Interviewer: How does a nanobody grip a site that sets charged helical side chains beside loops of hydrophobic residues and exposed backbone? The target is endoribonuclease L-PSP from Pseudomonadota.

Its sequence is: MNTIPLPQGNYRPAKRHADIIYTAGMTPRREGVLIQHGPVANDVPLSEYREAVMLACANAIAAAHSLLMPDEIVADVLSMTVFIASRSDFTAHAQLADYASDYLLERYGSAGIGARAAVGVISLPGSSPVEIQLVVAAGKASP

The starting nanobody is: EVQLVESGGGVVQPGGSLRLSCVASRITVRIRLMAWYRQTPGNQRDWLATIFTSGSIDYADSVKGRFTVSRDNAKNTVYLQMNSLRPEDTALYYCRDSSRNYWGQGTLVTVSS

This is the structural model for those sequences.
């Protein structure tokens, strides 16, 4: 499990209400450092951003996991929003976001696949190429 | 300032092998996305492989099974092992810090009968 990235401002990494956990938008930081910078370039294979997208997603999951009770699991990933720092002629948003969806599918099966938005933005904090925010449902682990 | 220095290029017969090295300074290859590209005259650079911070590696289909990337963190070096070389592999080979878009100067590989 990845360590939760420290907040880059006045917010919590995640917040829970009942069985629903909302995460902050997470960037692909490892040990406090972005592993890649954006914006996503058109002259680079899309796959070079795979690790950054997966790490941002993993960081959001780590934040959500930090609010589970010991007998709980992530029962469903309800919503994923993928913010992509991109140039105006970039059109592969869904393909880039699929690296996060594939990560969640591998980890949680069909429960990892929920509603999704993948959208382009002009810039992200720290010149990050991507930022991911999740909404998940907590549930009890099966015996 | 980042410096990437490739070496190990040369002339080799078809079917032969070479190992290219990329020595980095002022960055730590362990925490960067590092990549290999090649370029033939009159063409754009072709992506060959990327080694990720996790150690996982993506390869272009054209080199899968023949080329292998590795990283030596103690020497701050990334390698490209090229086996079963063919004349179409003749190119100038570049190392790249894909995180920050820094390029080396390249090392020439010539595969000829």
């Amino acid at each position: 499990m990845n360590t939760i990235p420290l907040p880059q401002g006045n917010y919590r990494p995640a917040k829970r209400h009942a069985d629903i956990i909302y995460t902050a938008g997470m960037t692909p930081r490892r040990e406090g450092v972005l592993i890649q910078h954006g914006p996503v370039a058109n002259d680079v294979p899309l796959s070079e951003y795979r690790e950054a997208v997966m790490l941002a997603c993993a960081n959001a999951i780590a934040a959500a996991h930090s609010l589970l009770m010991p007998d709980e699991i992530v029962a469903d990933v309800l919503s994923m929003t993928v913010f992509i720092a991109s140039r105006s002629d970039f059109t592969a948003h869904a393909q880039l976001a699929d690296y996060a969806s594939d990560y969640l599918l591998e980890r949680y099966g069909s429960a990892g696949i929920g509603a999704r938005a993948a959208v382009g933005v002009i810039s992200l904090p720290g010149s990050s190429p991507v930022e991911i925010q999740l909404v998940v449902a907590a549930g009890k682990a099966s015996p | 300032e980042v410096q990437l220095v490739e070496s190990g290029g040369g002339v080799v017969q078809p079917g032969g092998s070479l190992r290219l090295s990329c020595v980095a300074s002022r960055i730590t290859v362990r925490i960067r996305l590092m990549a290999w590209y090649r370029q033939t005259p009159g063409n754009q650079r072709d992506w060959l492989a990327t080694i990720f911070t996790s150690g996982s590696i993506d390869y272009a289909d054209s080199v899968k099974g023949r080329f292998t990337v590795s990283r030596d963190n103690a020497k701050n070096t990334v390698y490209l092992q090229m086996n079963s070389l063919r004349p179409e592999d003749t190119a100038l080979y570049y190392c790249r810090d894909s995180s920050r878009n820094y390029w080396g100067q390249g090392t020439l590989v010539t595969v000829s009968s």

Designer: It has to fit the surface while replacing the water that polar groups lose on burial. Every structure and binding outcome here is computed rather than measured. Numbering is sequential along each chain, with no antibody scheme.

Interviewer: What is your verdict on p.Ser99Tyr in the binder's CDR3?

Designer: Unfavourable; predicted binding goes down. Ser99 hydrogen-bonds to the backbone of target Ile35, and with tyrosine the candidate has no reliable pose. The ring probably cannot fit where the small hydroxyl does. The start remains our working design.

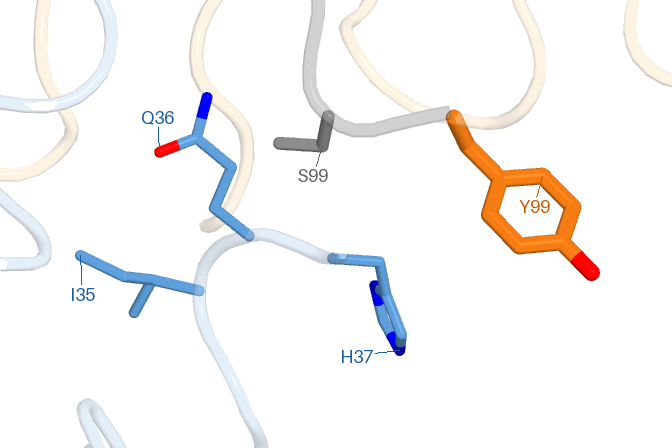
Here p.Ser99Tyr is overlaid on the earlier pose, with the old side chain gray, the new one orange, and target Ile35, Gln36 and His37 blue. The close-ups each come from a single predicted structure, whose polar contacts are dashed; the description keeps to bonds found in a majority of the models.

Interviewer: True or false: p.Leu33Val in CDR1 would outperform the working design.

Designer: True, by a wide predicted margin. Leu33 rests against target Ile35. Valine touches both Ile35 and Gln36 of the target and adds a backbone-to-backbone hydrogen bond with Ile35, perhaps because a shorter side chain lets the chains approach. Binder Ile31 also meets target Val33, while binder Tyr37 and Ser56 gain hydrogen bonds to target Glu48 and Arg50 respectively. Binder Ser99 loses its hydrogen bond. Valine carries forward.

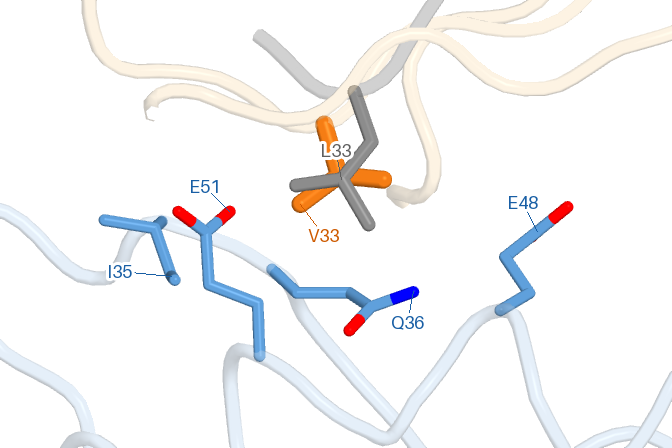
The p.Leu33Val site is shown with target Ile35, Gln36, Glu48 and Glu51.

Interviewer: Would p.Phe52Trp in CDR2 raise or lower binding?

Designer: Lower it sharply, the prediction says. Phe52 lies against target Glu48, Arg50 and Glu51, whose carbon stems can support a ring. Tryptophan gives no convincing complex, possibly because it is too large. Phenylalanine stays.

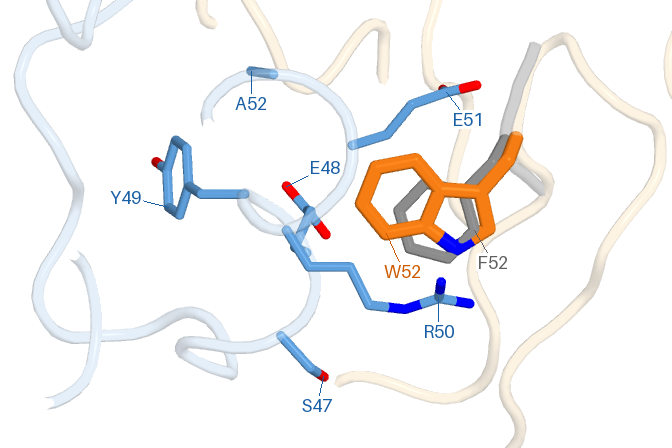
The earlier pose carries p.Phe52Trp beside target Glu48, Arg50 and Glu51.

Interviewer: Is p.Ile31Leu in CDR1 likely to hurt the interaction?

Designer: No, it is predicted to help. Isoleucine touches only target Val33, whereas leucine also reaches target Arg30 and Glu31. Moving the branch outward seems to suit this loop, although binder Arg96 loses its salt bridge to target Glu48. Leucine joins the working design.

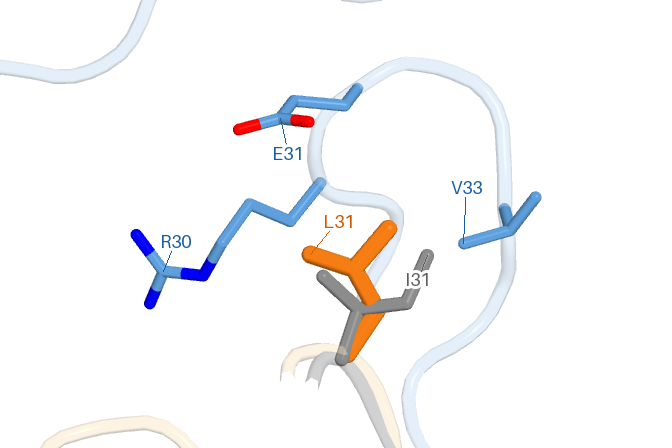
Target Arg30, Glu31 and Val33 appear around p.Ile31Leu.

Interviewer: What is the expected effect of p.Arg30Ile, next door?

Designer: It is expected to diminish binding greatly. Binder Arg30 forms a salt bridge with target Glu31, while isoleucine finds no consistent partner. Binder Leu31 also loses touch with target Arg30 and Glu31, suggesting that the charge pair holds this stretch in place. Arginine stays.

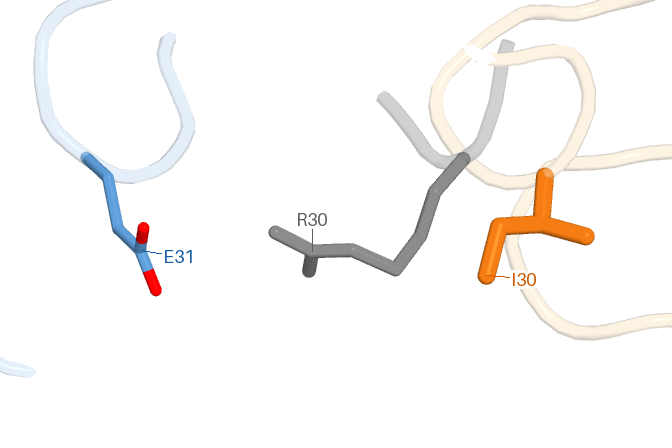
The p.Arg30Ile substitution is drawn with target Glu31.

Interviewer: Your verdict on p.Phe52Glu?

Designer: Strongly unfavourable; modelled binding goes down. The ring's packing is removed, and no dependable pose emerges. Target Glu48 and Glu51 may repel another carboxylate. Since tryptophan also fails, both size and nonpolar character probably matter. Phe52 is retained.

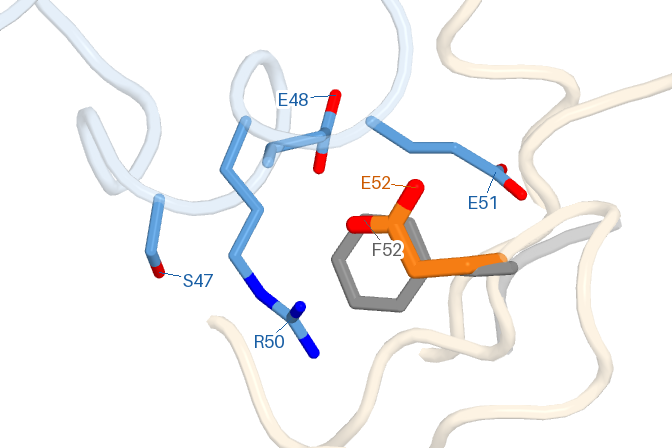
On the earlier pose, p.Phe52Glu appears with target Ser47, Glu48, Arg50 and Glu51.

Interviewer: True or false: p.Ser99Tyr would outperform the present working design.

Designer: True, it is predicted to do better. Ser99 now only grazes target His37, and tyrosine packs against it. Binder Ser98 also gains contact with that histidine, and binder Arg96 recovers its salt bridge to target Glu48. Serine's original hydrogen bond is already gone, which may explain why the same substitution now helps. Tyrosine carries forward.

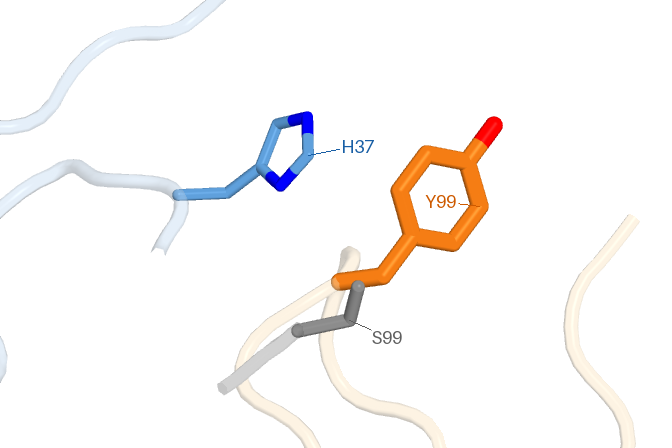
Target His37 is shown beside p.Ser99Tyr.

Interviewer: Would p.Val33Ala raise or lower binding?

Designer: Lower it steeply, by prediction. Binder Val33 nestles against target Ile35 and Gln36, and with alanine the complex becomes uncertain. A lone methyl probably fills too little space to support the backbone pairing. Valine stays.

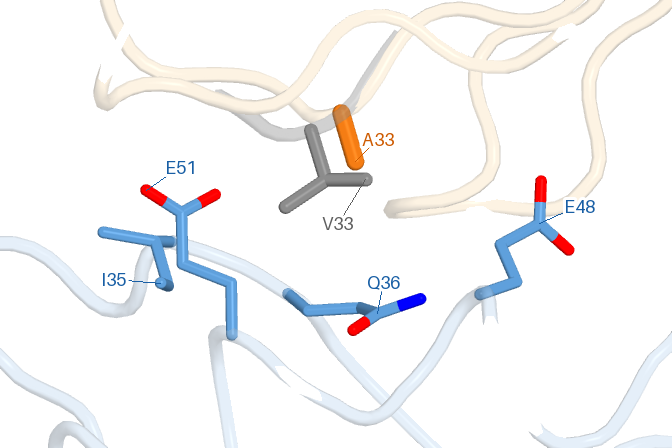
The p.Val33Ala site appears with target Ile35, Gln36, Glu48 and Glu51.

Interviewer: Is p.Thr53Arg in CDR2 likely to hurt?

Designer: Yes, the predicted loss is large. Thr53 hydrogen-bonds to target Arg30 and Glu51 and touches target Ile35. The arginine candidate has no trustworthy placement, plausibly because a long cation crowds this spot and repels target Arg30. Threonine remains.

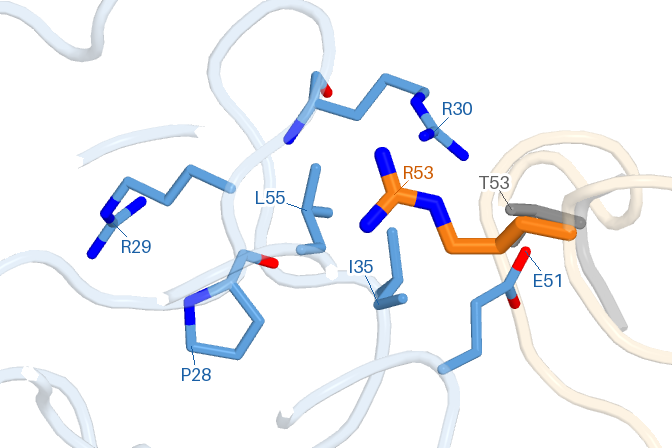
Overlaid on the earlier pose, p.Thr53Arg sits among target Arg30, Ile35 and Glu51.

Interviewer: What effect is expected from p.Tyr99Phe?

Designer: Essentially none on predicted binding. Either ring leans on target His37, so the hydroxyl appears dispensable. The working design keeps tyrosine.

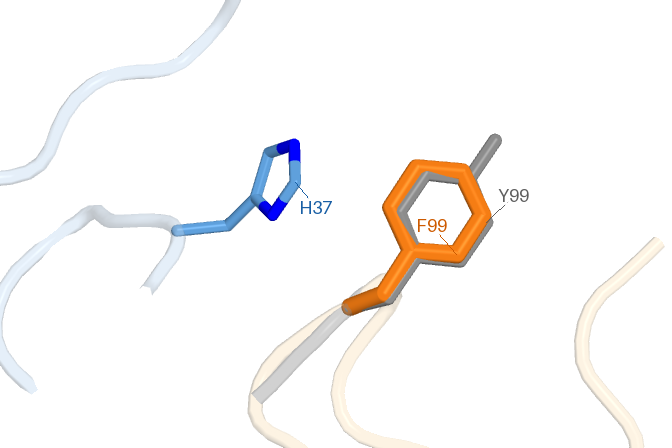
The p.Tyr99Phe substitution is shown with target His37.

Interviewer: How would you judge p.Arg32Met in CDR1?

Designer: Very unfavourable; computed binding falls. Arg32 hydrogen-bonds to target His37 and the backbone of target Leu34, while lying along target Ile35. Methionine lacks those donors and merely brushes Leu34 and Ile35. Binder Ser98 gains contact with target Gln36 but loses its bond to the target His37 backbone. Length alone seems insufficient, and arginine stays.

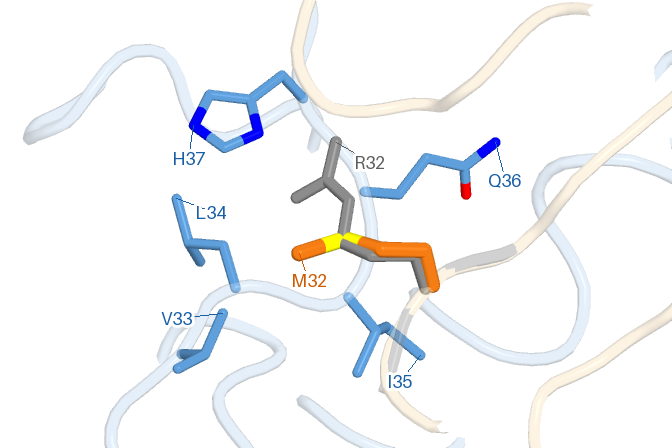
Target residues Val33 through His37 accompany p.Arg32Met.

Interviewer: True or false: p.Tyr99Arg would outperform the working design.

Designer: False, the two are predicted to tie. Arginine also rests on target His37, its flat guanidinium or long stem perhaps standing in for a ring. Tyrosine remains.

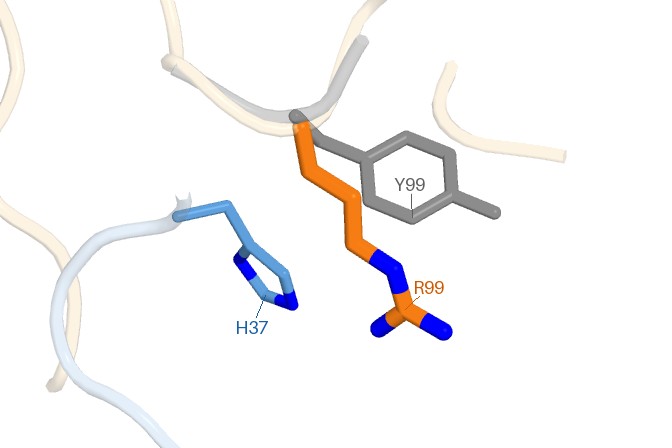
The p.Tyr99Arg substitution appears beside target His37.

Interviewer: Would p.Arg96Asn in CDR3 raise or lower binding?

Designer: It is expected to lower it greatly. Arg96 touches target Val44 and pairs with target Glu48. Asparagine, short and neutral, probably does neither, and the candidate lacks a credible pose. Arginine is kept.

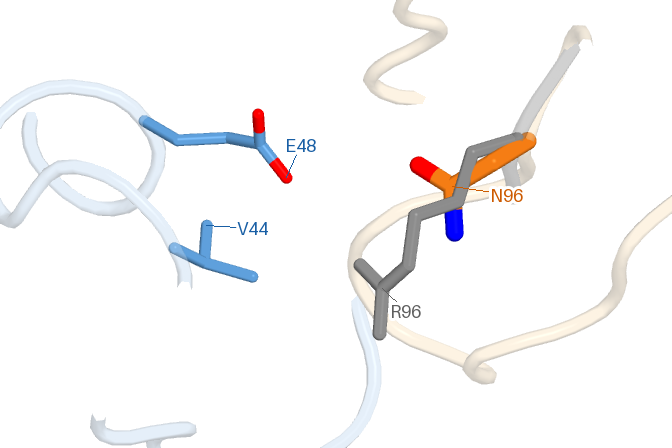
The earlier pose shows p.Arg96Asn with target Val44 and Glu48.

Interviewer: Is p.Ser54Asp in CDR2 likely to hurt?

Designer: Yes, badly, according to the prediction. Ser54 makes a backbone hydrogen bond with target Glu51. Aspartate leaves the binding mode unresolved, possibly because it brings two negative charges together. Serine stays.

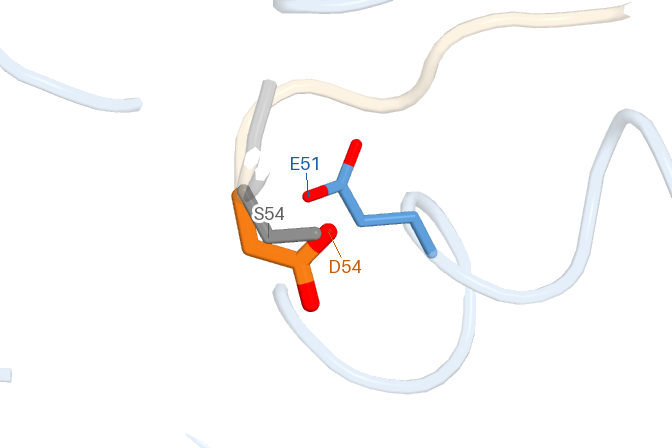
Target Glu51 is drawn with p.Ser54Asp on the earlier pose.

Interviewer: What is the expected effect of p.Val33Tyr?

Designer: Much weaker predicted binding. Valine's fit against target Ile35 and Gln36 gives way to no reliable arrangement. Taken with leucine and alanine, this suggests a narrow size window, which tyrosine overshoots. Valine is retained.

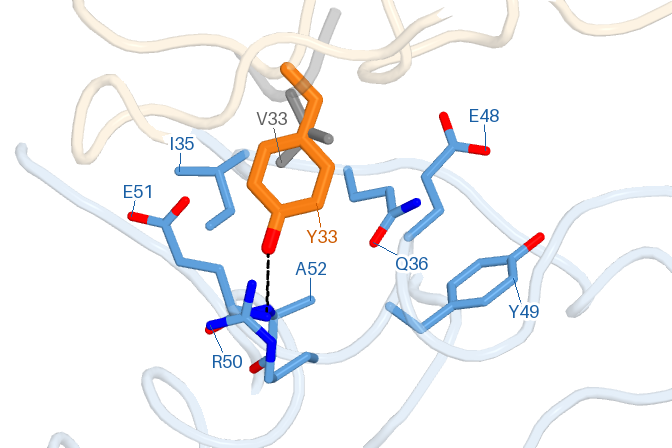
Placed on the earlier pose, p.Val33Tyr appears with target Ile35, Gln36 and Glu48 through Ala52.

Interviewer: Your verdict on p.Ser54Thr?

Designer: Neutral; predicted binding is flat. The backbone hydrogen bond with target Glu51 persists, and there is apparently room for an extra methyl. Serine remains.

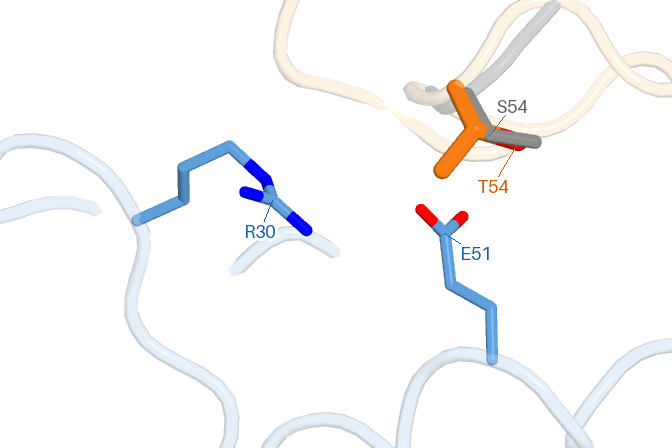
The p.Ser54Thr site is shown with target Arg30 and Glu51.

Interviewer: True or false: p.Ser98Thr in CDR3 would outperform the working design.

Designer: False, it is predicted to fall far short. Both residues hydrogen-bond to the backbone of target His37, but packing shifts from that histidine to target Gln36. These contacts do not explain so large a loss. Serine stays.

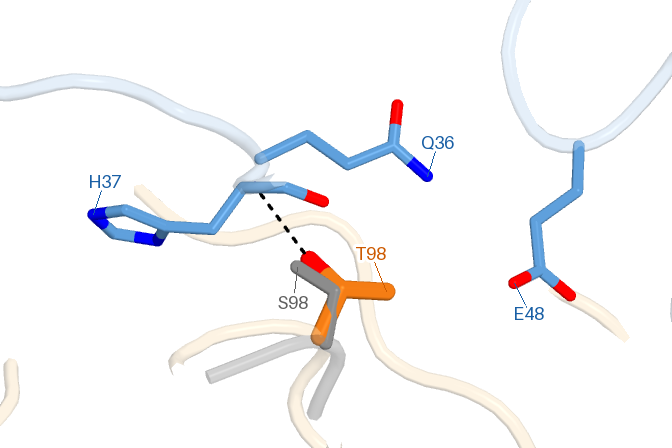
Target Gln36, His37 and Glu48 are drawn around p.Ser98Thr.

Interviewer: Which design comes out best overall?

Designer: The one combining p.Leu33Val, p.Ile31Leu and p.Ser99Tyr. It is predicted to bind far better than the start, with a confidently modelled interface.

Its sequence is: EVQLVESGGGVVQPGGSLRLSCVASRITVRLRVMAWYRQTPGNQRDWLATIFTSGSIDYADSVKGRFTVSRDNAKNTVYLQMNSLRPEDTALYYCRDSYRNYWGQGTLVTVSS

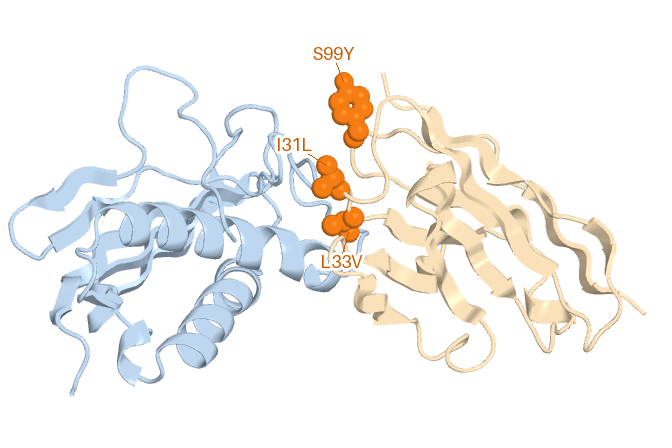
The whole final complex shows the target in pale blue, the binder in pale orange, and side chains that differ from the start as orange spheres.

Interviewer: What does this target want from a binder?

Designer: Along the target's loop, the predictions favor a closely fitted CDR1: arginine at binder position 30 for the salt bridge, leucine at 31 for packing, arginine at 32 for hydrogen bonds, and compact valine at 33 beside the paired backbones. Against target His37, they favor binder Ser98 and, with that CDR1 in place, tyrosine, phenylalanine or arginine at 99.

At the charged helix, they favor binder Phe52 across the side-chain stems, Thr53 for hydrogen bonding, small neutral serine or threonine at 54, and Arg96 opposite target Glu48. Binder Tyr37, Trp47, Thr50 and Asp58 also make contacts, though no candidate tests them.

In the binder, the predictions argue against acids at 52 or 54, oversized side chains at 33, 52 or 53, alanine at 33, threonine at 98, and giving up the arginines at 30, 32 or 96.